Interviewer: The target is a Gp49 family protein from Slackia exigua: MTAPHKIPESAIDEIIARSAIHAWKEYDSCTVVTMRLPNGYVLVESSGCIDPAEYDHDLGVETCMKALKRRVWQLEGYRGKQAFHDAQEAEDA

The starting nanobody, numbered sequentially, is: EVQLVESGGGLVQPGGSLRLSCAASGFSLDYYLLSWVRQAPGKGLEWVAVIAQGSSLIDYVDSVKGRFTISRDNAKKSLYLQMNSLRAEDTAVYYCARSLDGENIRSLDFDVRGQGTLVTVSS

Predicted starting complex, target first:
Amino acid sequence: MTAPHKIPESAIDEIIARSAIHAWKEYDSCTVVTMRLPNGYVLVESSGCIDPAEYDHDLGVETCMKALKRRVWQLEGYRGKQAFHDAQEAEDA
Amino acid sequence: EVQLVESGGGLVQPGGSLRLSCAASGFSLDYYLLSWVRQAPGKGLEWVAVIAQGSSLIDYVDSVKGRFTISRDNAKKSLYLQMNSLRAEDTAVYYCARSLDGENIRSLDFDVRGQGTLVTVSS
């Protein structure tokens, strides 16, 4: 019996730390961040402001990175759930 | 305003030790790789060490392995470099820097770099 364990935050941080990441300003009011995970999977997030005078690039990057981390966590959660399912089927077969 | 400010440099004899600090302000360290780079007199920039955000991923240039230790404290918004067994060739201006791209952790491609702190190793 090897049940899936909780996905530690450190595992998500390790994936992100090894990822290719590009960030830039688009259309004077939007921060765009792309992330290519170590396995080649690509994620994109953006964060815009209503008033261009309130644009803050570093805040935009932080907002995008928080969202990307949640997305990576979701992907790893799905993978872990699938691995648990597969292990239970093999055990029950 | 995003800033990185280095401190702790000075004059030290060969074999001595120094501890460099880098204070970050205006941003969270949580998502950034943090690096030390150095520039010896009359030379180009040399990458020295990197530490990844919230992880154990740490790397050093071969010439400082076993002598230098990089660390970070995200809660205090600080990056450190403990330098032991210093040699004359370690003489340089040391800079801390941040980056996002983890595909090339030894890159000199930084979006923010501090003003530097001078380390002189001389007898």

Designer: Every structure and binding outcome here is predicted, not measured.

Interviewer: What does the binder mutation Q53E do?

Designer: Q53, in CDR2, grazes target D13, I16 and A17. The predicted effect is strongly negative. No reliable pose emerges, perhaps because the new carboxylate repels D13.

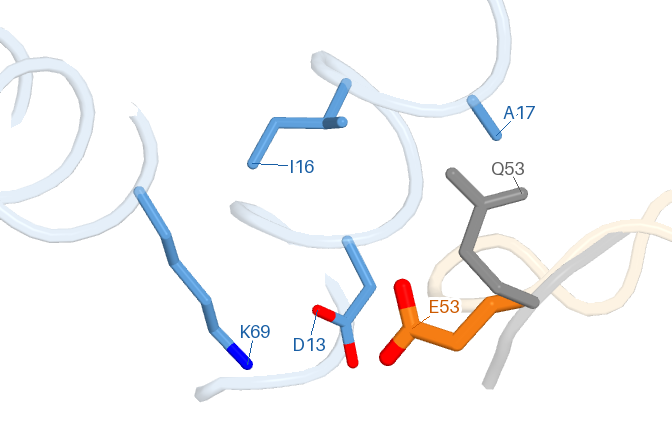
Q53E near target D13, I16 and A17, with the old side chain gray, the new one orange and target residues blue. The close-ups each come from a single predicted structure, whose polar contacts are dashed; the text goes by what most predictions agree on, which may be fewer bonds.

Interviewer: What about A52Q, G54K and L100W together?

Designer: In CDR2, A52 brushes target A17 and G54 has no stable partner, while L100 in CDR3 rests against target I21. The set has a large negative predicted effect. The binding mode becomes uncertain; three larger side chains may crowd the interface, but none can be blamed individually.

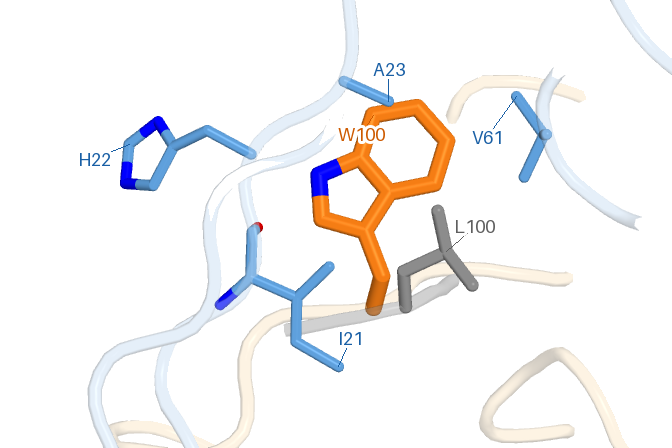
L100W overlaid on the earlier pose, near target I21, A23 and V61.

Interviewer: And G102Q?

Designer: G102, in CDR3, makes a backbone-to-backbone hydrogen bond with target S19. The prediction is sharply negative, with no dependable pose. That close approach probably needs glycine's small size or flexibility.

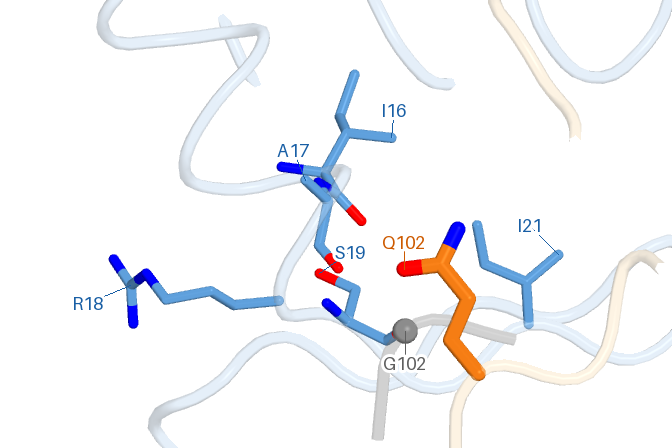
G102Q beside target R18, S19 and I21.

Interviewer: How does a design with Q53Y, S55G and S56A fare?

Designer: Within CDR2, Q53 skims target D13, I16 and A17, S55 has no lasting contact, and S56 just reaches target E14. The predicted effect is neutral, so the starting design stays. Y53 hydrogen-bonds to D13 and lies against it and I16, while A56 meets E14, yet these contacts bring no net gain.

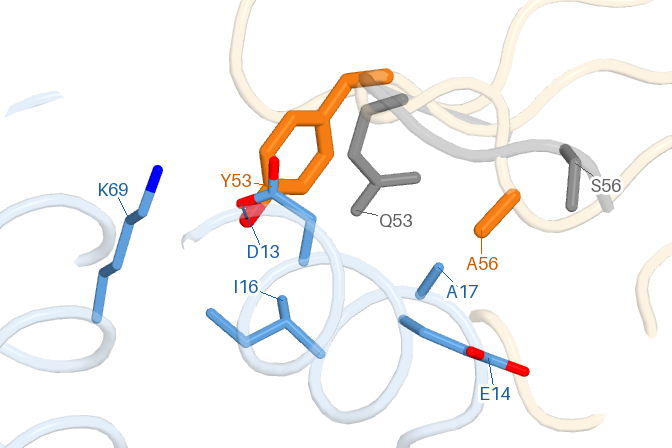
Q53Y and S56A with target D13, E14 and I16.

Interviewer: What happens with S55E alone?

Designer: S55 has no steady hold on the target. The prediction is essentially unchanged, and the mutation is not kept. Glutamate finds no partner either, which may explain why its charge is tolerated.

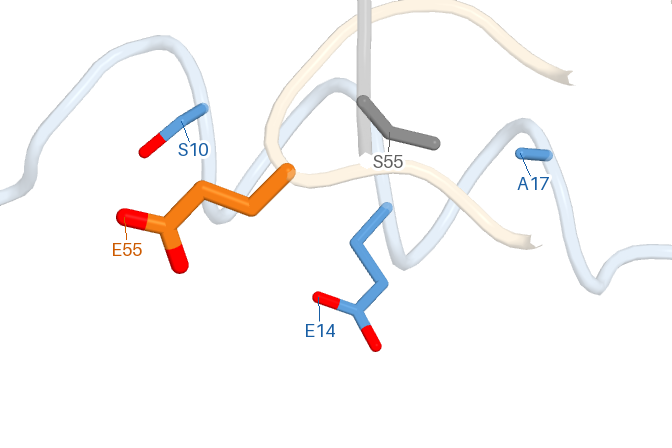
S55E with target S10, E14 and A17.

Interviewer: And L57V?

Designer: L57, in CDR2, leans on target R18. The predicted effect is positive, making this the best design so far. V57 touches both E14 and R18, binder L33 gains contact with target A17, and binder S56 settles against target D13 and E14. The shorter side chain may let its neighbors approach this helix.

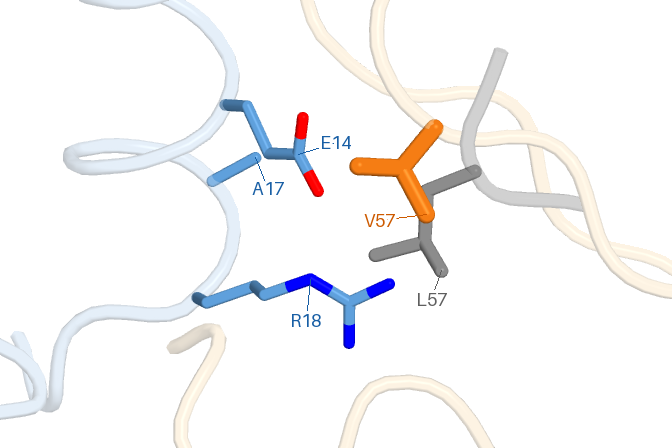
L57V beside target E14, A17 and R18.

Interviewer: With V57 carried forward, what does S56K do?

Designer: S56 now sits against target D13 and E14. The mutation is strongly negative in the prediction. K56 keeps only E14, while binder L33 loses target A17 and binder L100 loses target M65. Despite its complementary charge, lysine may be long enough to shift the whole binder.

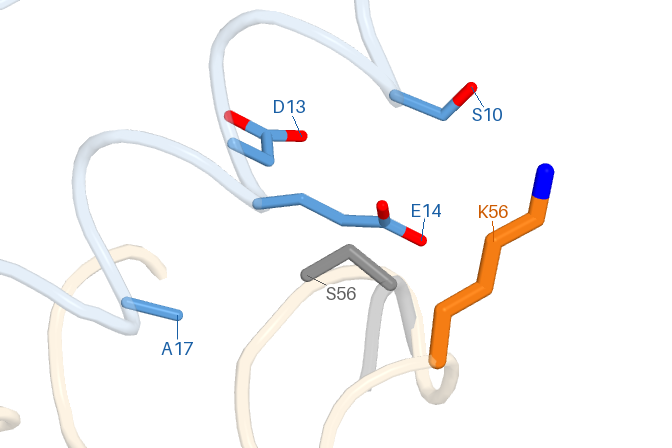
S56K near target S10, D13 and E14.

Interviewer: What about Q53H, G54H and G102R?

Designer: Q53 contacts target A17, G54 grazes target D13, and G102 bonds to the backbone of target S19. Together their predicted effect is very negative, and no convincing complex appears. Losing G102 could suffice, given G102Q, though the histidines may contribute.

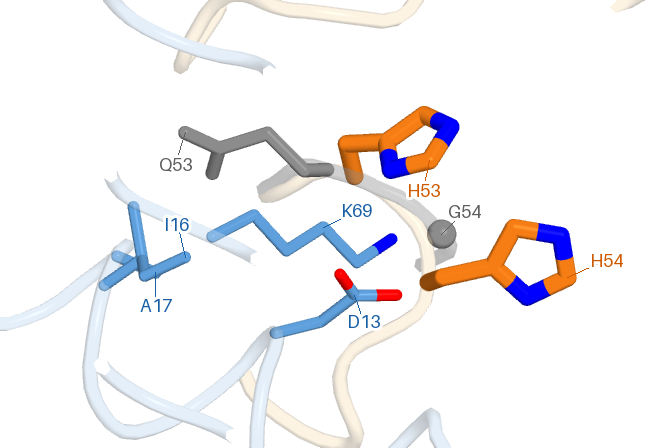
Q53H and G54H overlaid on the earlier pose, near target D13 and A17.

Interviewer: How does D101L fare?

Designer: D101, in CDR3, hydrogen-bonds to the backbone of target I21. The predicted effect is heavily negative. The pose is unresolved, plausibly because leucine's side chain cannot make that bond.

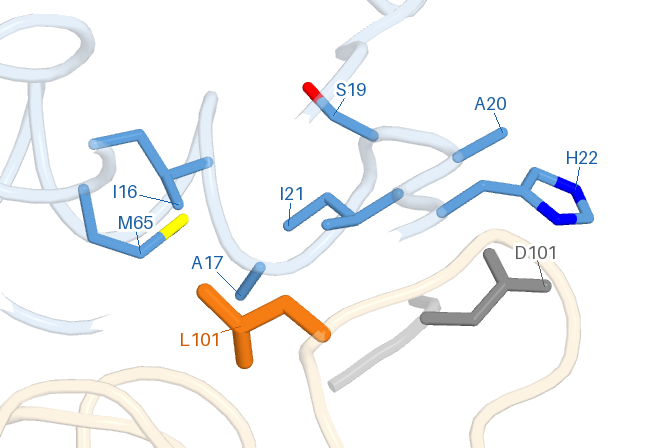
D101L beside target A20, I21 and H22.

Interviewer: And L100F?

Designer: L100 nestles among target I21, V61 and M65. The prediction turns steeply negative. F100 touches I21 and A23 but gives up V61 and M65, suggesting that the rigid ring fits this hydrophobic patch between strand and helix less well than leucine.

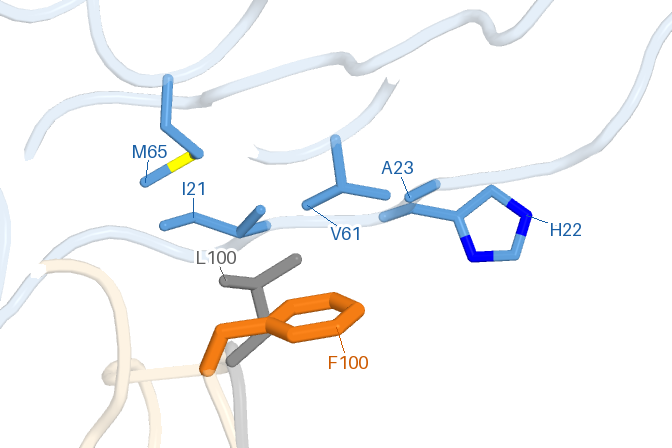
L100F among target I21, A23, V61 and M65.

Interviewer: What comes of Y32D, Q53N and V57P?

Designer: Y32, in CDR1, brushes target D58 and V61; Q53 meets target A17; and V57 lies against target E14 and R18. The combination has a large negative predicted effect and no trustworthy pose. An acid near D58 or a proline constraining the backbone could be responsible, but neither is isolated.

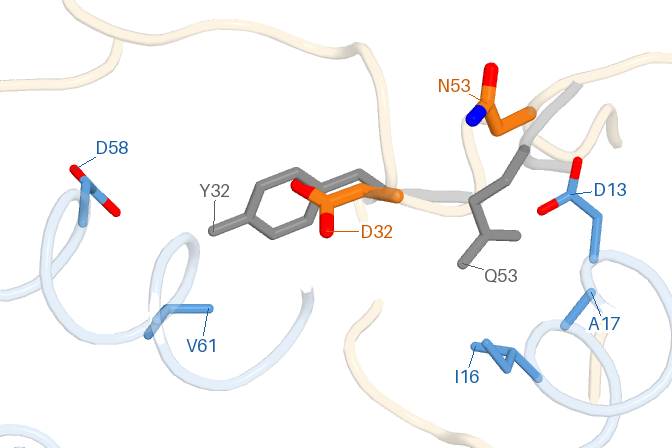
Q53N and Y32D overlaid on the earlier pose, near target A17, D58 and V61.

Interviewer: What does A52S do?

Designer: A52 makes only glancing contact with target A17. Here the predicted effect is positive, and S52 joins V57 in the best design so far. Its hydroxyl hydrogen-bonds to target D13, as do the backbones of binder G54 and S55, while S56 reaches target S10. Binder Q53, S56 and V57 lose their contacts with target A17, E14 and R18, respectively. Gathering the loop around D13's carboxylate seems to outweigh those losses.

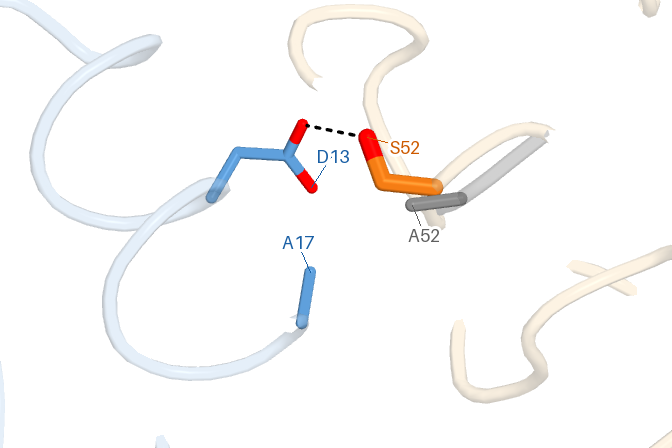
A52S beside target D13 and A17.

Interviewer: And S56K on this background?

Designer: S56 now rests on target S10 and D13, bonding to D13 through both side chain and backbone. The predicted effect is again strongly negative. K56 only skims target S10 and E14, and binder S52, G54 and S55 lose their bonds to D13, although Q53 regains target A17 and V57 regains target R18. Lysine apparently cannot fit where serine supports the network.

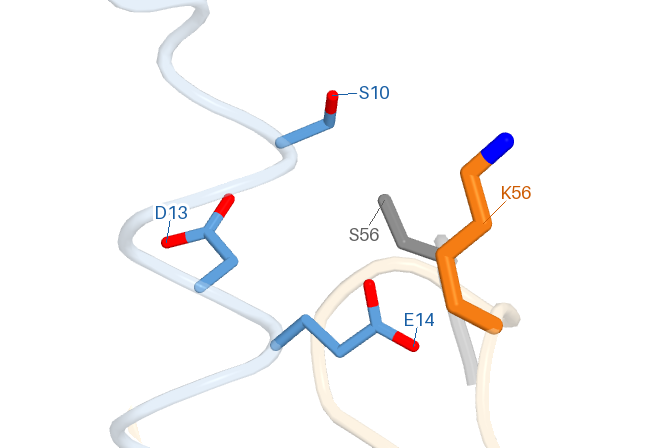
S56K with target S10, D13 and E14.

Interviewer: How about Y31K?

Designer: Y31, in CDR1, lies across E62, M65 and K66 on a target helix. The result is a very negative prediction, without a credible pose. Lysine probably cannot replace the ring's broad packing surface, and may repel K66.

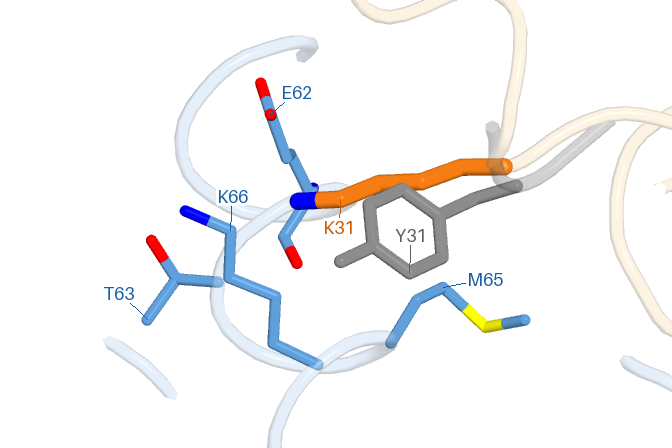
Y31K overlaid on the earlier pose, near target E62, M65 and K66.

Interviewer: What happens with F27N, D101N and I105L?

Designer: F27, in CDR1, has no consistent contact; D101 bonds to the backbone of target I21; and I105, in CDR3, grazes target A17 and R18. The predicted effect is positive, so all three enter the best design so far. N27 touches target D58, N101 keeps the I21 bond, and L105 retains the same light contacts, while binder E103 loses a backbone bond to target S19. The D58 contact may help, but no single mutation can take the credit.

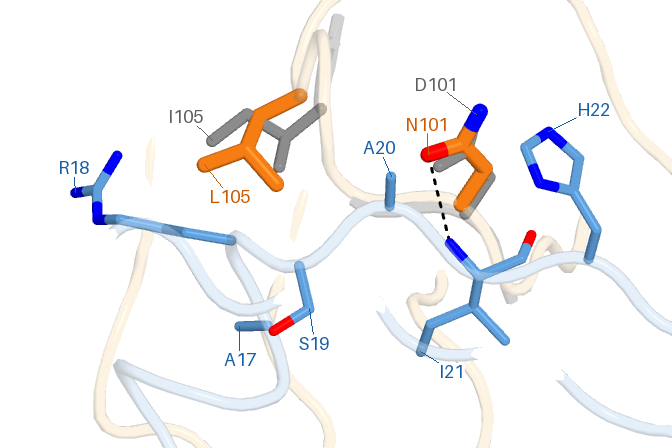
D101N and I105L near target A17, R18 and I21.

Interviewer: And N27I, L33G and L100F?

Designer: N27 contacts target D58, L33 in CDR1 covers target A17, and L100 meets target I21, V61 and M65. Their joint predicted effect is sharply negative, leaving the binder's placement uncertain. L100F was damaging alone, and the other mutations may remove further packing.

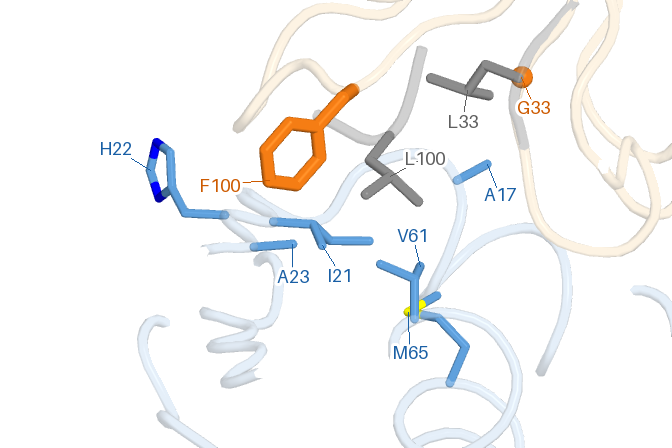
L100F and L33G overlaid on the earlier pose, near target A17, I21, V61 and M65.

Interviewer: Which design ranks highest overall?

Designer: The one carrying F27N, A52S, L57V, D101N and I105L, which has a confidently modelled interface and is predicted to bind far better than the start. Its sequence is: EVQLVESGGGLVQPGGSLRLSCAASGNSLDYYLLSWVRQAPGKGLEWVAVISQGSSVIDYVDSVKGRFTISRDNAKKSLYLQMNSLRAEDTAVYYCARSLNGENLRSLDFDVRGQGTLVTVSS

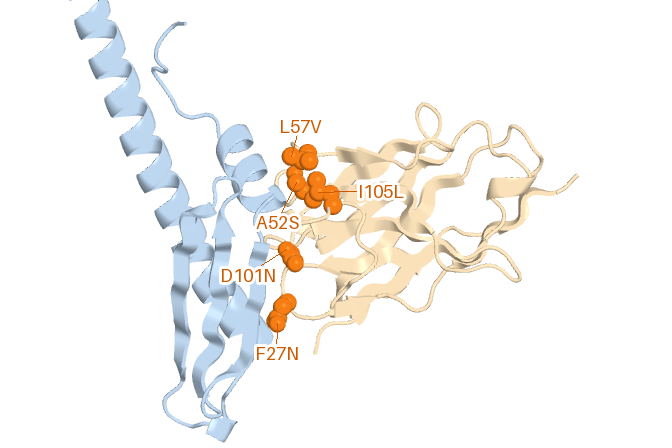
The final complex, with the target pale blue, the binder pale orange and side chains that differ from the start as orange spheres.

Interviewer: What does this target want from a binder?

Designer: In CDR2, the predictions favor small hydrogen-bond donors around target D13: serines at 52 and 56, supported by the loop backbone. Nearby, they favor a compact V57 against target E14, with L33 on target A17.

In CDR3, they favor leucine at 100 for the target's I21, V61 and M65 patch, a polar asparagine or aspartate at 101 for the I21 backbone, and glycine at 102 against target S19. Aromatic Y31 covers the target helix around M65. Binder R98 and E103 form salt bridges with target D58 and R36, respectively, although no mutation tests them.

Binder position 55 appears tolerant. The predictions argue against lysine at 31 or 56, glutamate at 53, an aromatic ring at 100, leucine at 101 and added bulk at 102.